Client: The target is a DUF2846 domain-containing protein from Gammaproteobacteria.

Target sequence: MKHFSFILILLFISSCATGPTYEQYTNTDAACIKGDMANFFKFFASGEAHVNILEIDGLPVNKGGGFSCVSPGKHSFGVVANNNYRNVNDYIDLNLESGRKYQLKANLAGISFWFKLHDITNNSDQIVQEFKLKVNGQDTPVTVPIFIPAQ

Starting minibinder: SSLAELEERMTRLYDEFLALQAAEARRMRAAGASEEAVKAYQASFNENLRQYMRRNGIDMDEVARMLQ

Predicted structure:
């Protein structure tokens, strides 16, 4: 009884903890990137959004750190942006230059989040890439469209 | 200070929520779910966040009113 319960608990814990994660690139030419999550109360401000990077090149990111570092060049990022009104999850490609540090920010504008990649190396702040993603579906109850034949 | 403690607690809960949501999307894909199904799940992100906060004793609508 006691050993059976212990084994069951261990199996759940192992299953949750053992998947492969993104391994940080540590060479001196690394390019590093973070989202925008310094203050949760920003969630309630109009227009601004939290931005979090959840995956790099198909692997989950360990949420313990601010920056994730990659080799220079193009990588795929799984991102989420949300505020009190809207959210979006998607995969995006970004080109990151050797030795640079970046912050990915977003603002809600209509039905899209406008993402801006800020180069923040050495306390600079230059927007170097931008793109938009349409919001996910509504957080309000979905009204199922009634099929209406062509009038 | 008590507002700062609330913000810090909400930040920790949000980080936990992000991990849970990402893990669920990955499990759905590994189980063969279509991208349409994963996107439908992800469309409820903010509703699921509010429910997660409420289960942890935080009413996000009340917090929003408090910050006005």
């Amino acid at each position: 009884m006691k050993h059976f319960s212990f084994i069951l608990i261990l199996l759940f814990i192992s299953s949750c903890a053992t998947g492969p994660t993104y391994e940080q690139y540590t060479n001196t030419d690394a390019a590093c990137i973070k989202g925008d999550m310094a203050n949760f109360f920003k969630f309630f401000a109009s227009g601004e959004a939290h931005v979090n990077i959840l995956e790099i090149d198909g692997l989950p990111v360990n949420k313990g750190g601010g920056f994730s570092c990659v080799s220079p060049g193009k990588h795929s990022f799984g991102v989420v942006a949300n505020n009190n009104y809207r959210n979006v999850n998607d995969y995006i490609d970004l080109n990151l230059e050797s030795g640079r540090k970046y912050q990915l920010k977003a603002n809600l504008a209509g039905i899209s989040f406008w993402f801006k990649l800020h180069d923040i190396t050495n306390n600079s702040d230059q927007i170097v890439q931008e793109f938009k993603l349409k919001v996910n579906g509504q957080d309000t109850p979905v009204t199922v469209p009634i099929f209406i034949p062509a009038q | 200070s008590s507002l700062a403690e609330l913000e810090e607690r909400m930040t920790r809960l949000y980080d936990e929520f992000l991990a849970l949501q990402a893990a669920e999307a990955r499990r759905m894909r590994a189980a063969g779910a279509s991208e349409e199904a994963v996107k439908a799940y992800q469309a409820s992100f903010n509703e699921n966040l509010r429910q997660y906060m409420r289960r942890n004793g935080i009413d996000m609508d009340e917090v929003a009113r408090m910050l006005q």

Consultant: All structures and outcomes here are model predictions, so experiments might show something different.

Client: The first round changes the binder's alanine 19 to glutamine. Is binding tighter or looser?

Consultant: Tighter, by prediction. Ala19, in helix 1, has no steady target contact, whereas glutamine just reaches the target's Leu54 and Val61. The extra length may help, though such light contact explains little. Gln19 enters the baseline.

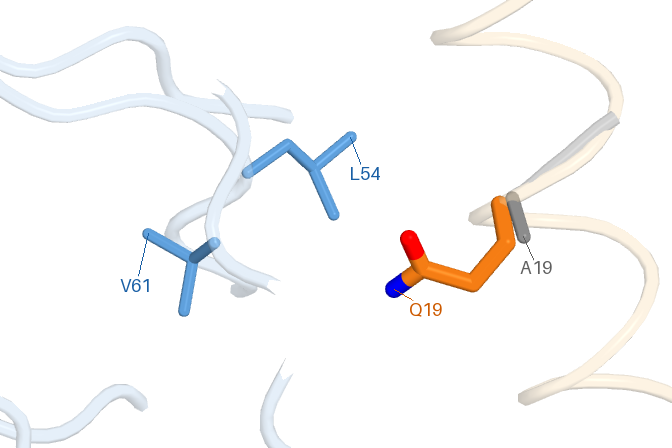
Alanine 19 to glutamine beside the target's Leu54 and Val61, with the old side chain gray, the new one orange and target residues blue. Throughout, dashed lines are the polar contacts of just the one model drawn; the text counts only contacts that most of the models share.

Client: Is binding better after glutamine 19 to glutamate plus methionine 60 to tyrosine?

Consultant: No, it is predicted to be worse. Glu19 only grazes the target's Asn62. In helix 3, Met60 lies against the target's Phe40, Phe43 and Phe44, but tyrosine loses Phe40. A flexible chain may fit those rings better, though the new charge could also be responsible.

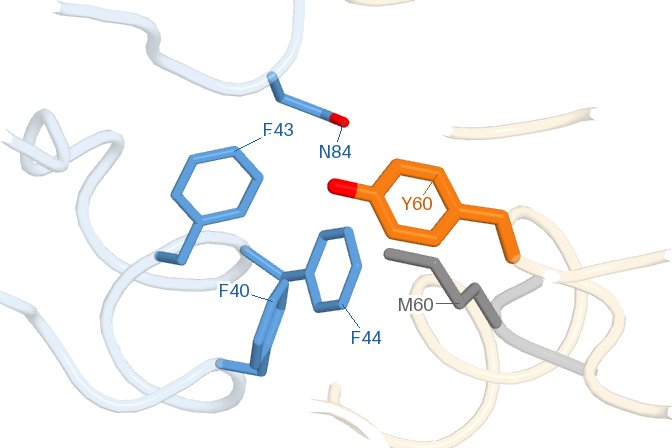
Methionine 60 to tyrosine, with the target's Phe40, Phe43, Phe44 and Asn84.

Client: Does leucine 67 to phenylalanine make the binder hold on more tightly?

Consultant: Seemingly not; its modelled grip stays similar. Both side chains meet the target's Phe41 and Phe44 from helix 3, while the binder's Leu3, Leu6 and Glu7 lose Phe41. Leucine stays.

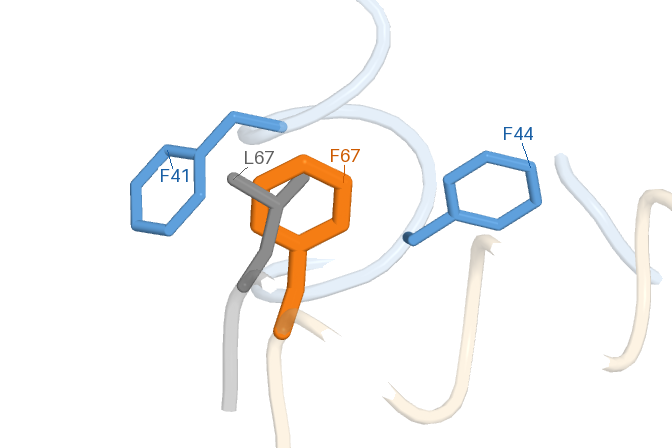
Leucine 67 to phenylalanine, with the target's Phe41 and Phe44.

Client: Which binds more strongly, the baseline or alanine 33 to arginine?

Consultant: They look equivalent in the predictions. This loop position makes no steady target contact with either residue, so the baseline stands.

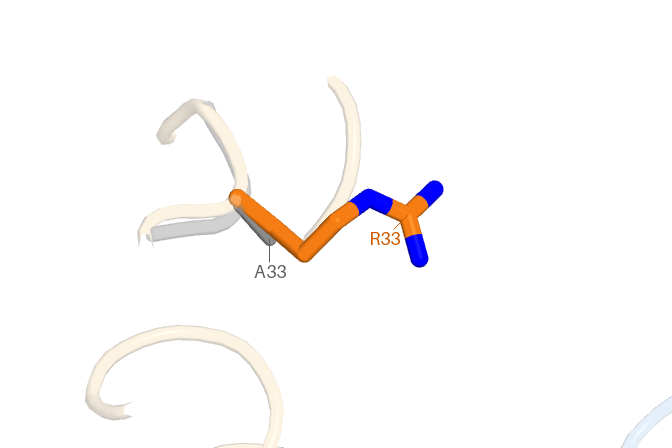
Alanine 33 to arginine, with the old binder laid onto the new pose and no target residue near enough to draw.

Client: Does glutamate 7 to tryptophan tighten or loosen binding?

Consultant: It loosens predicted binding. Glu7, in helix 1, touches the target's Asn39 and Phe41 and hydrogen-bonds to the backbone of Phe40. Tryptophan only leans on Phe40, and the binder shifts. A bulky, greasy side chain seems poorly suited here.

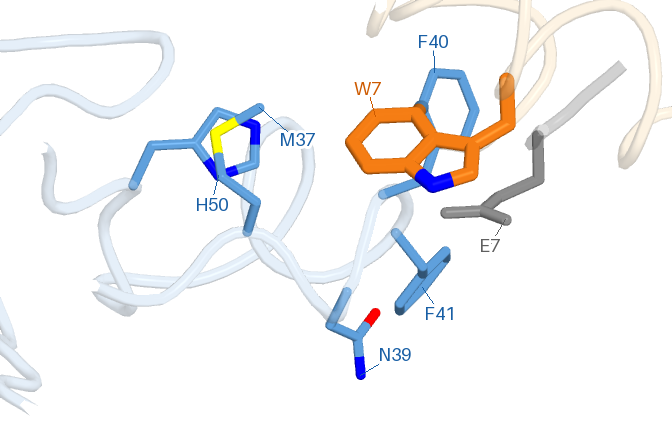
Glutamate 7 to tryptophan, with the target's Asn39, Phe40 and Phe41.

Client: Do threonine 11 to lysine and arginine 50 to lysine together improve binding?

Consultant: No, predicted binding is about unchanged. Thr11, in helix 1, trades a hydrogen bond to the target's Phe40 backbone for simple contact. In helix 2, Lys50 loses arginine's hydrogen bonds to the target's Asn84. Those bonds appear dispensable, but neither change is kept.

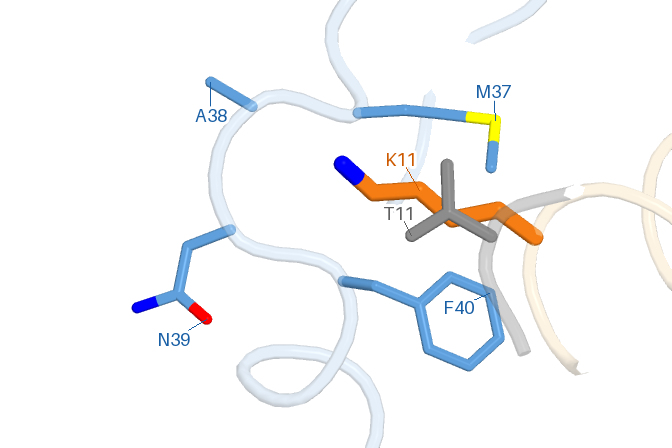
Threonine 11 to lysine, with the target's Met37, Asn39 and Phe40.

Client: Is the grip firmer with methionine 10 to leucine and tyrosine 14 to isoleucine?

Consultant: Apparently not; the modelled grip loosens. Both helix 1 positions retain only the target's Phe40. Position 10 loses Phe44, and position 14 loses Met37, His50 and Asn82, including a hydrogen bond to Asn82. Shorter side chains probably cannot span this surface, though their separate effects are unknown.

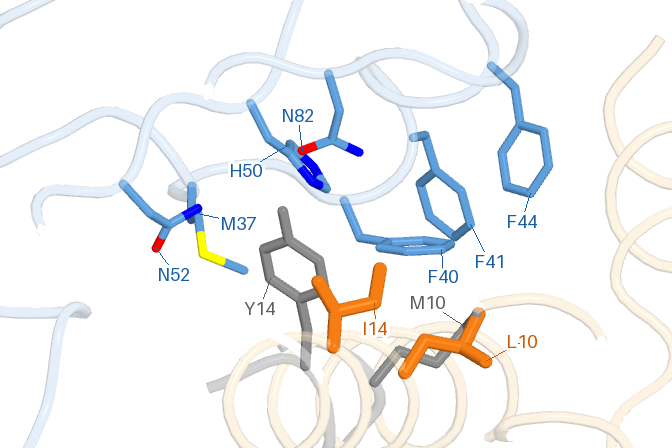
Tyrosine 14 to isoleucine and methionine 10 to leucine, with the target's Met37, Phe40, Phe44, His50 and Asn82.

Client: How does glutamine 42 to serine with asparagine 46 to phenylalanine rank against the baseline?

Consultant: The baseline is predicted to bind more strongly. In helix 2, Ser42 gives up the target's Asn89 and Asn136 for a backbone hydrogen bond with Asn87. Phe46 touches the target's Phe43 and Asn84 but cannot reproduce asparagine's hydrogen bonds to Asn82 and the Asn83 backbone. The binder shifts, and either change could be at fault.

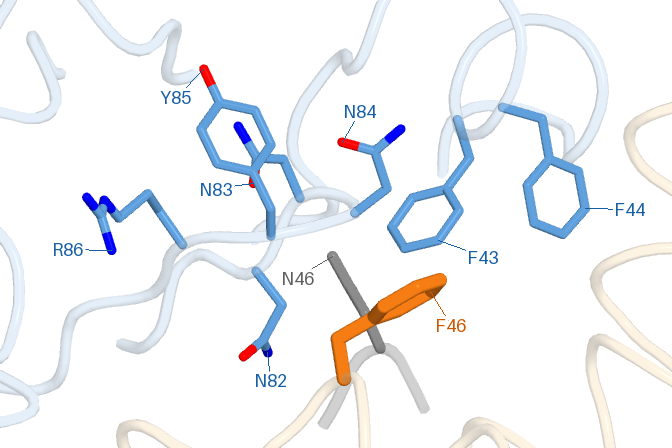
Asparagine 46 to phenylalanine, with the target's Phe43, Asn82, Asn83 and Asn84.

Client: Is binding tighter or looser with threonine 11 to serine?

Consultant: Neither; it is expected to bind about as well. Serine merely brushes the target's Met37 and Phe40, again suggesting that threonine's hydrogen bond matters little. Threonine stays.

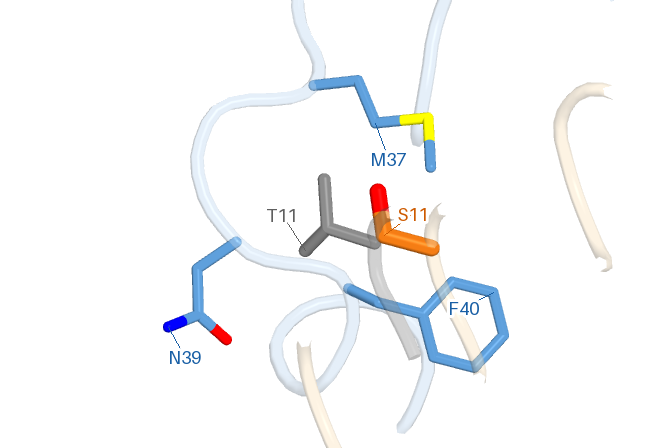
Threonine 11 to serine, with the target's Met37, Asn39 and Phe40.

Client: Is binding better after glutamine 42 to isoleucine and methionine 60 to lysine?

Consultant: No, it is predicted to be far worse. Ile42 still touches the target's Asn89 but loses the backbone hydrogen bond with Asn136. Lys60 leaves the target's Phe40 and Phe43, touching Phe44 and Asn84 instead. The binder shifts, and its Tyr14 loses the target's Asn82. A charge beside those rings is plausibly costly, but both changes may contribute.

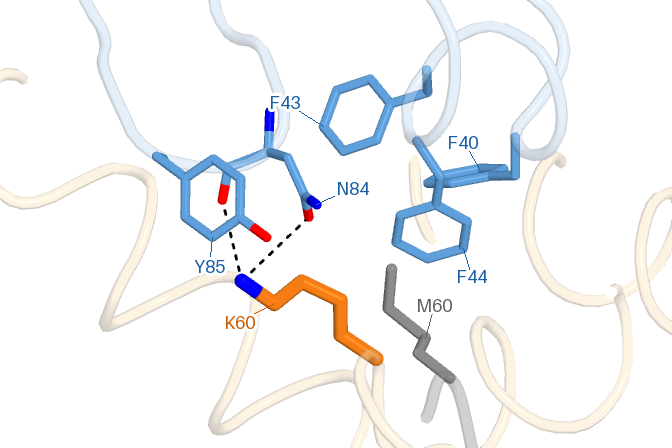
Methionine 60 to lysine, with the target's Phe40, Phe43, Phe44 and Asn84.

Client: Does glutamine 42 to methionine, alone, give a tighter hold?

Consultant: Seemingly not; the computed hold weakens. Methionine keeps contact with the target's Asn89, but the backbone hydrogen bond with Asn136 disappears. Since the side chains are similar in size, these asparagines probably favor glutamine's polar amide.

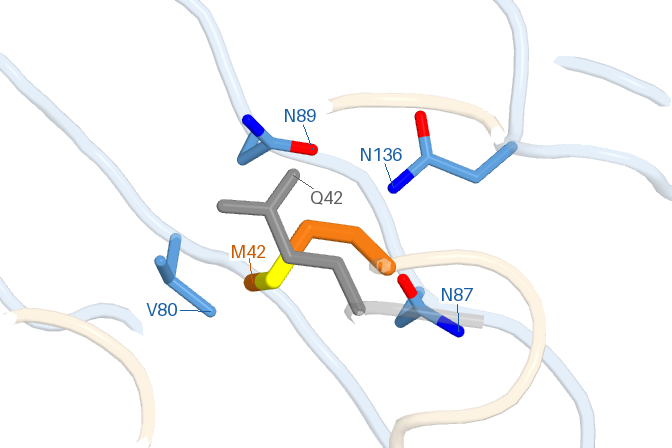
Glutamine 42 to methionine, with the target's Val80, Asn87, Asn89 and Asn136.

Client: Rank methionine 10 to tyrosine plus leucine 67 to phenylalanine against the baseline.

Consultant: The variant appears stronger in the predictions. Tyr10 keeps the target's Phe40 and Phe44 and adds a hydrogen bond to His50. As the binder shifts, Phe67 reaches the target's Phe40 and Ala45 as well as Phe41 and Phe44. Phe67 alone makes little difference, so Tyr10 probably matters, by itself or in partnership. Both join the baseline.

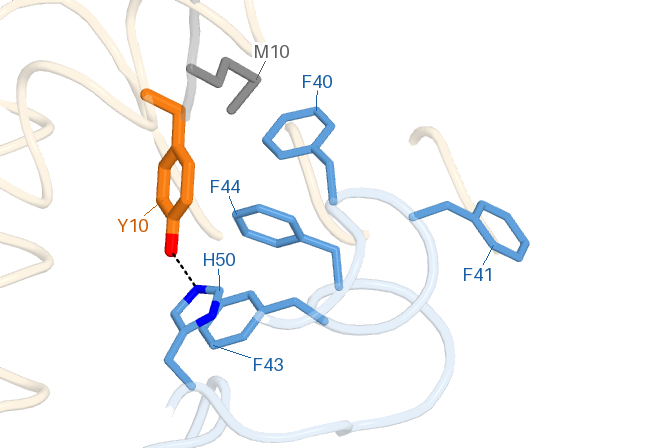
Methionine 10 to tyrosine, with the target's Phe40, Phe44 and His50.

Client: Does glutamate 24 to tryptophan bind more tightly or more loosely?

Consultant: More loosely, by prediction. Glu24, in helix 1, skims the target's Val144 and Pro145, whereas tryptophan meets its Phe12. The binder shifts and its Tyr14 loses close contact with the target's Asn82, so the new contact may come at the expense of the wider fit.

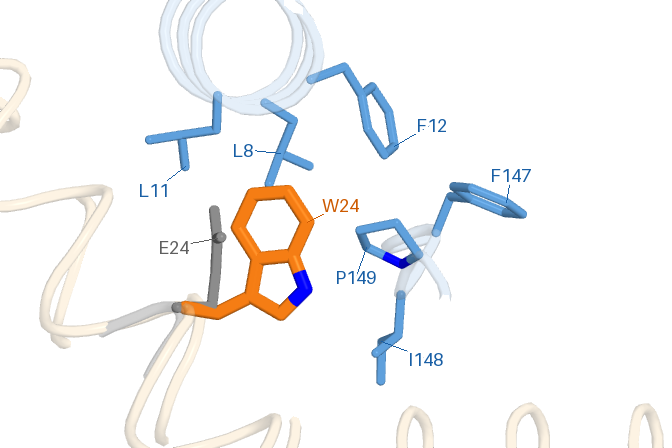
Glutamate 24 to tryptophan, with the old binder laid onto the new pose, near the target's Leu8, Leu11 and Phe12.

Client: Does asparagine 48 to serine improve binding?

Consultant: No, predicted binding stays about level. This helix 2 position swaps a faint contact with the target's Val144 for one with Phe147, and neither seems important. Asparagine stays.

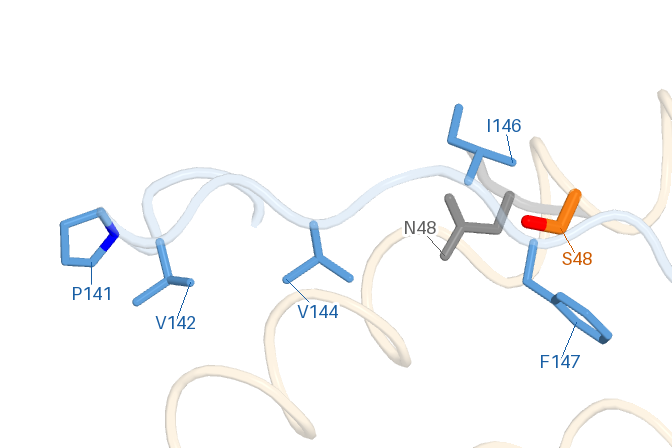
Asparagine 48 to serine, with the target's Val144, Ile146 and Phe147.

Client: Does serine 44 to tyrosine strengthen the grip?

Consultant: Seemingly not; the modelled grip is similar. Ser44, in helix 2, grazes the target's Pro141 and Val142, and the larger ring finds no steady partner. Serine remains.

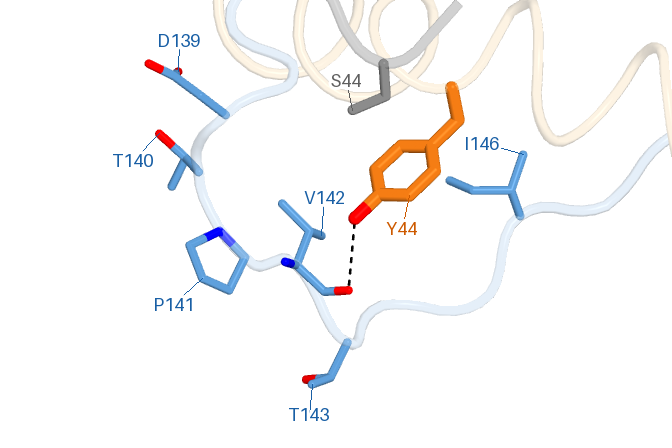
Serine 44 to tyrosine, with the target's Pro141, Val142 and Thr143.

Client: Which is stronger, alanine 40 to lysine or the baseline?

Consultant: Neither; their predicted binding looks equivalent. Ala40, also in helix 2, only brushes the target's Val142, and lysine makes no lasting contact. The baseline holds.

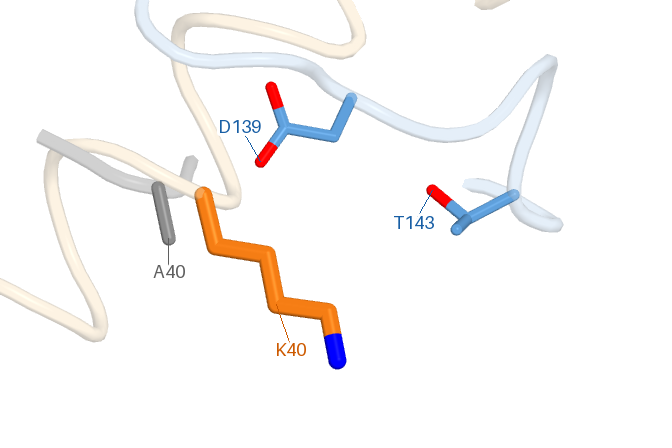
Alanine 40 to lysine, with the target's Asp139 and Thr143.

Client: Is glutamate 7 to leucine tighter or looser?

Consultant: Looser, in the predictions. In this baseline Glu7 simply rests against the target's Phe40, as does leucine, so the direct contact does not explain it. Nearby, the binder's Leu6 loses Phe40 and its Tyr10 loses Phe44. Together with the tryptophan result, this suggests a preference for a polar residue here.

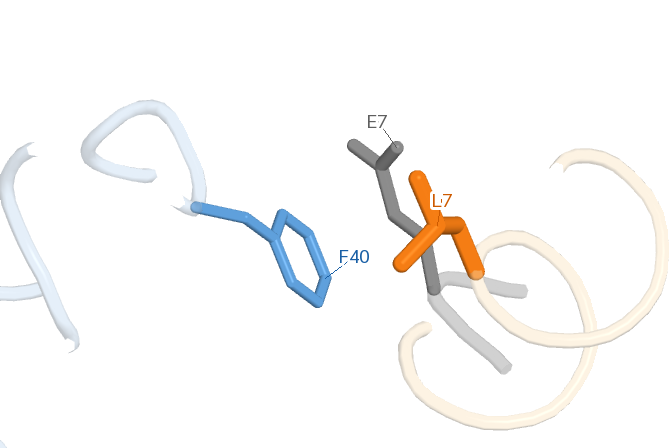
Glutamate 7 to leucine, with the target's Phe40.

Client: Is binding better after tyrosine 10 to proline?

Consultant: No, it is predicted to be far worse. Proline keeps the target's Phe40 but loses Phe44 and the hydrogen bond to His50. Lacking a backbone amide hydrogen, it may also distort helix 1.

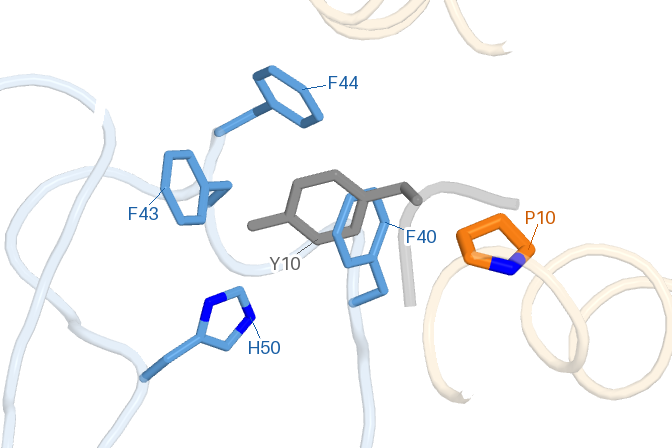
Tyrosine 10 to proline, with the target's Phe40, Phe44 and His50.

Client: Do arginine 27 to phenylalanine and phenylalanine 67 to tyrosine give a tighter hold?

Consultant: Apparently not; the computed hold loosens. Position 27, in helix 1, has no steady target contact either way, and Tyr67 keeps the target's Phe40, Phe41, Phe44 and Ala45, although the binder shifts. The contacts leave the cause open: a hydroxyl among nonpolar rings could hurt, as could losing the arginine.

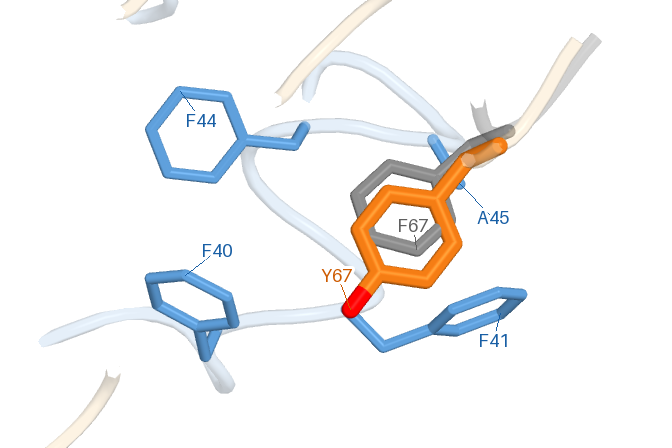
Phenylalanine 67 to tyrosine, with the target's Phe40, Phe41, Phe44 and Ala45.

Client: Which design is best overall?

Consultant: The one carrying Tyr10, Gln19 and Phe67. It is predicted to bind far better than the starting design, and its interface is modelled with confidence.

Final sequence: SSLAELEERYTRLYDEFLQLQAAEARRMRAAGASEEAVKAYQASFNENLRQYMRRNGIDMDEVARMFQ

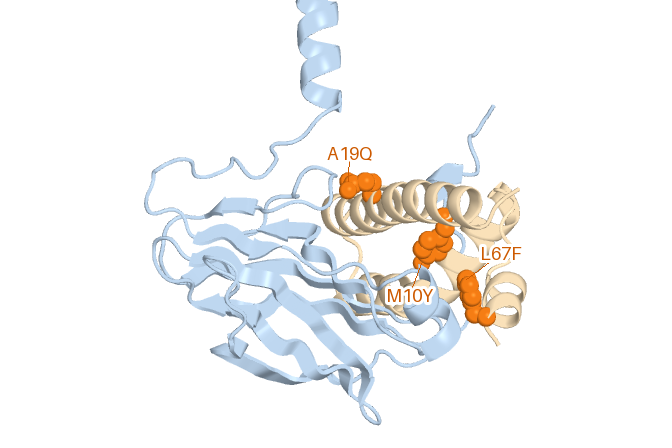
The whole final complex, with the target pale blue, the binder pale orange and side chains that differ from the start as orange spheres.

Client: What does this target want from a binder?

Consultant: The predictions favor hydrophobic cover for the target's Phe40, Phe41 and Phe44, supplied by the binder's Tyr10, Met60, Val63 and Phe67. Tyrosines at binder positions 10 and 14 suit the border of that patch, offering rings for contact and hydroxyls for the target's His50 and Asn82.

Along the target's asparagine-rich stretch from Asn82 to Asn89, they favor amides at binder positions 42 and 46, beside the ring of the binder's Phe45, though only position 42 is tested alone. They also prefer glutamine to alanine at 19 and support keeping glutamate at 7. Binder positions 11, 33, 40, 44, 48 and 50 tolerate the substitutions tried.

The predictions argue against proline at 10, greasy residues at 7 or 42, and tryptophan at 24. With less certainty, because the changes come in pairs, they also discourage shortening 10 and 14, phenylalanine at 46, lysine or tyrosine at 60, and tyrosine at 67.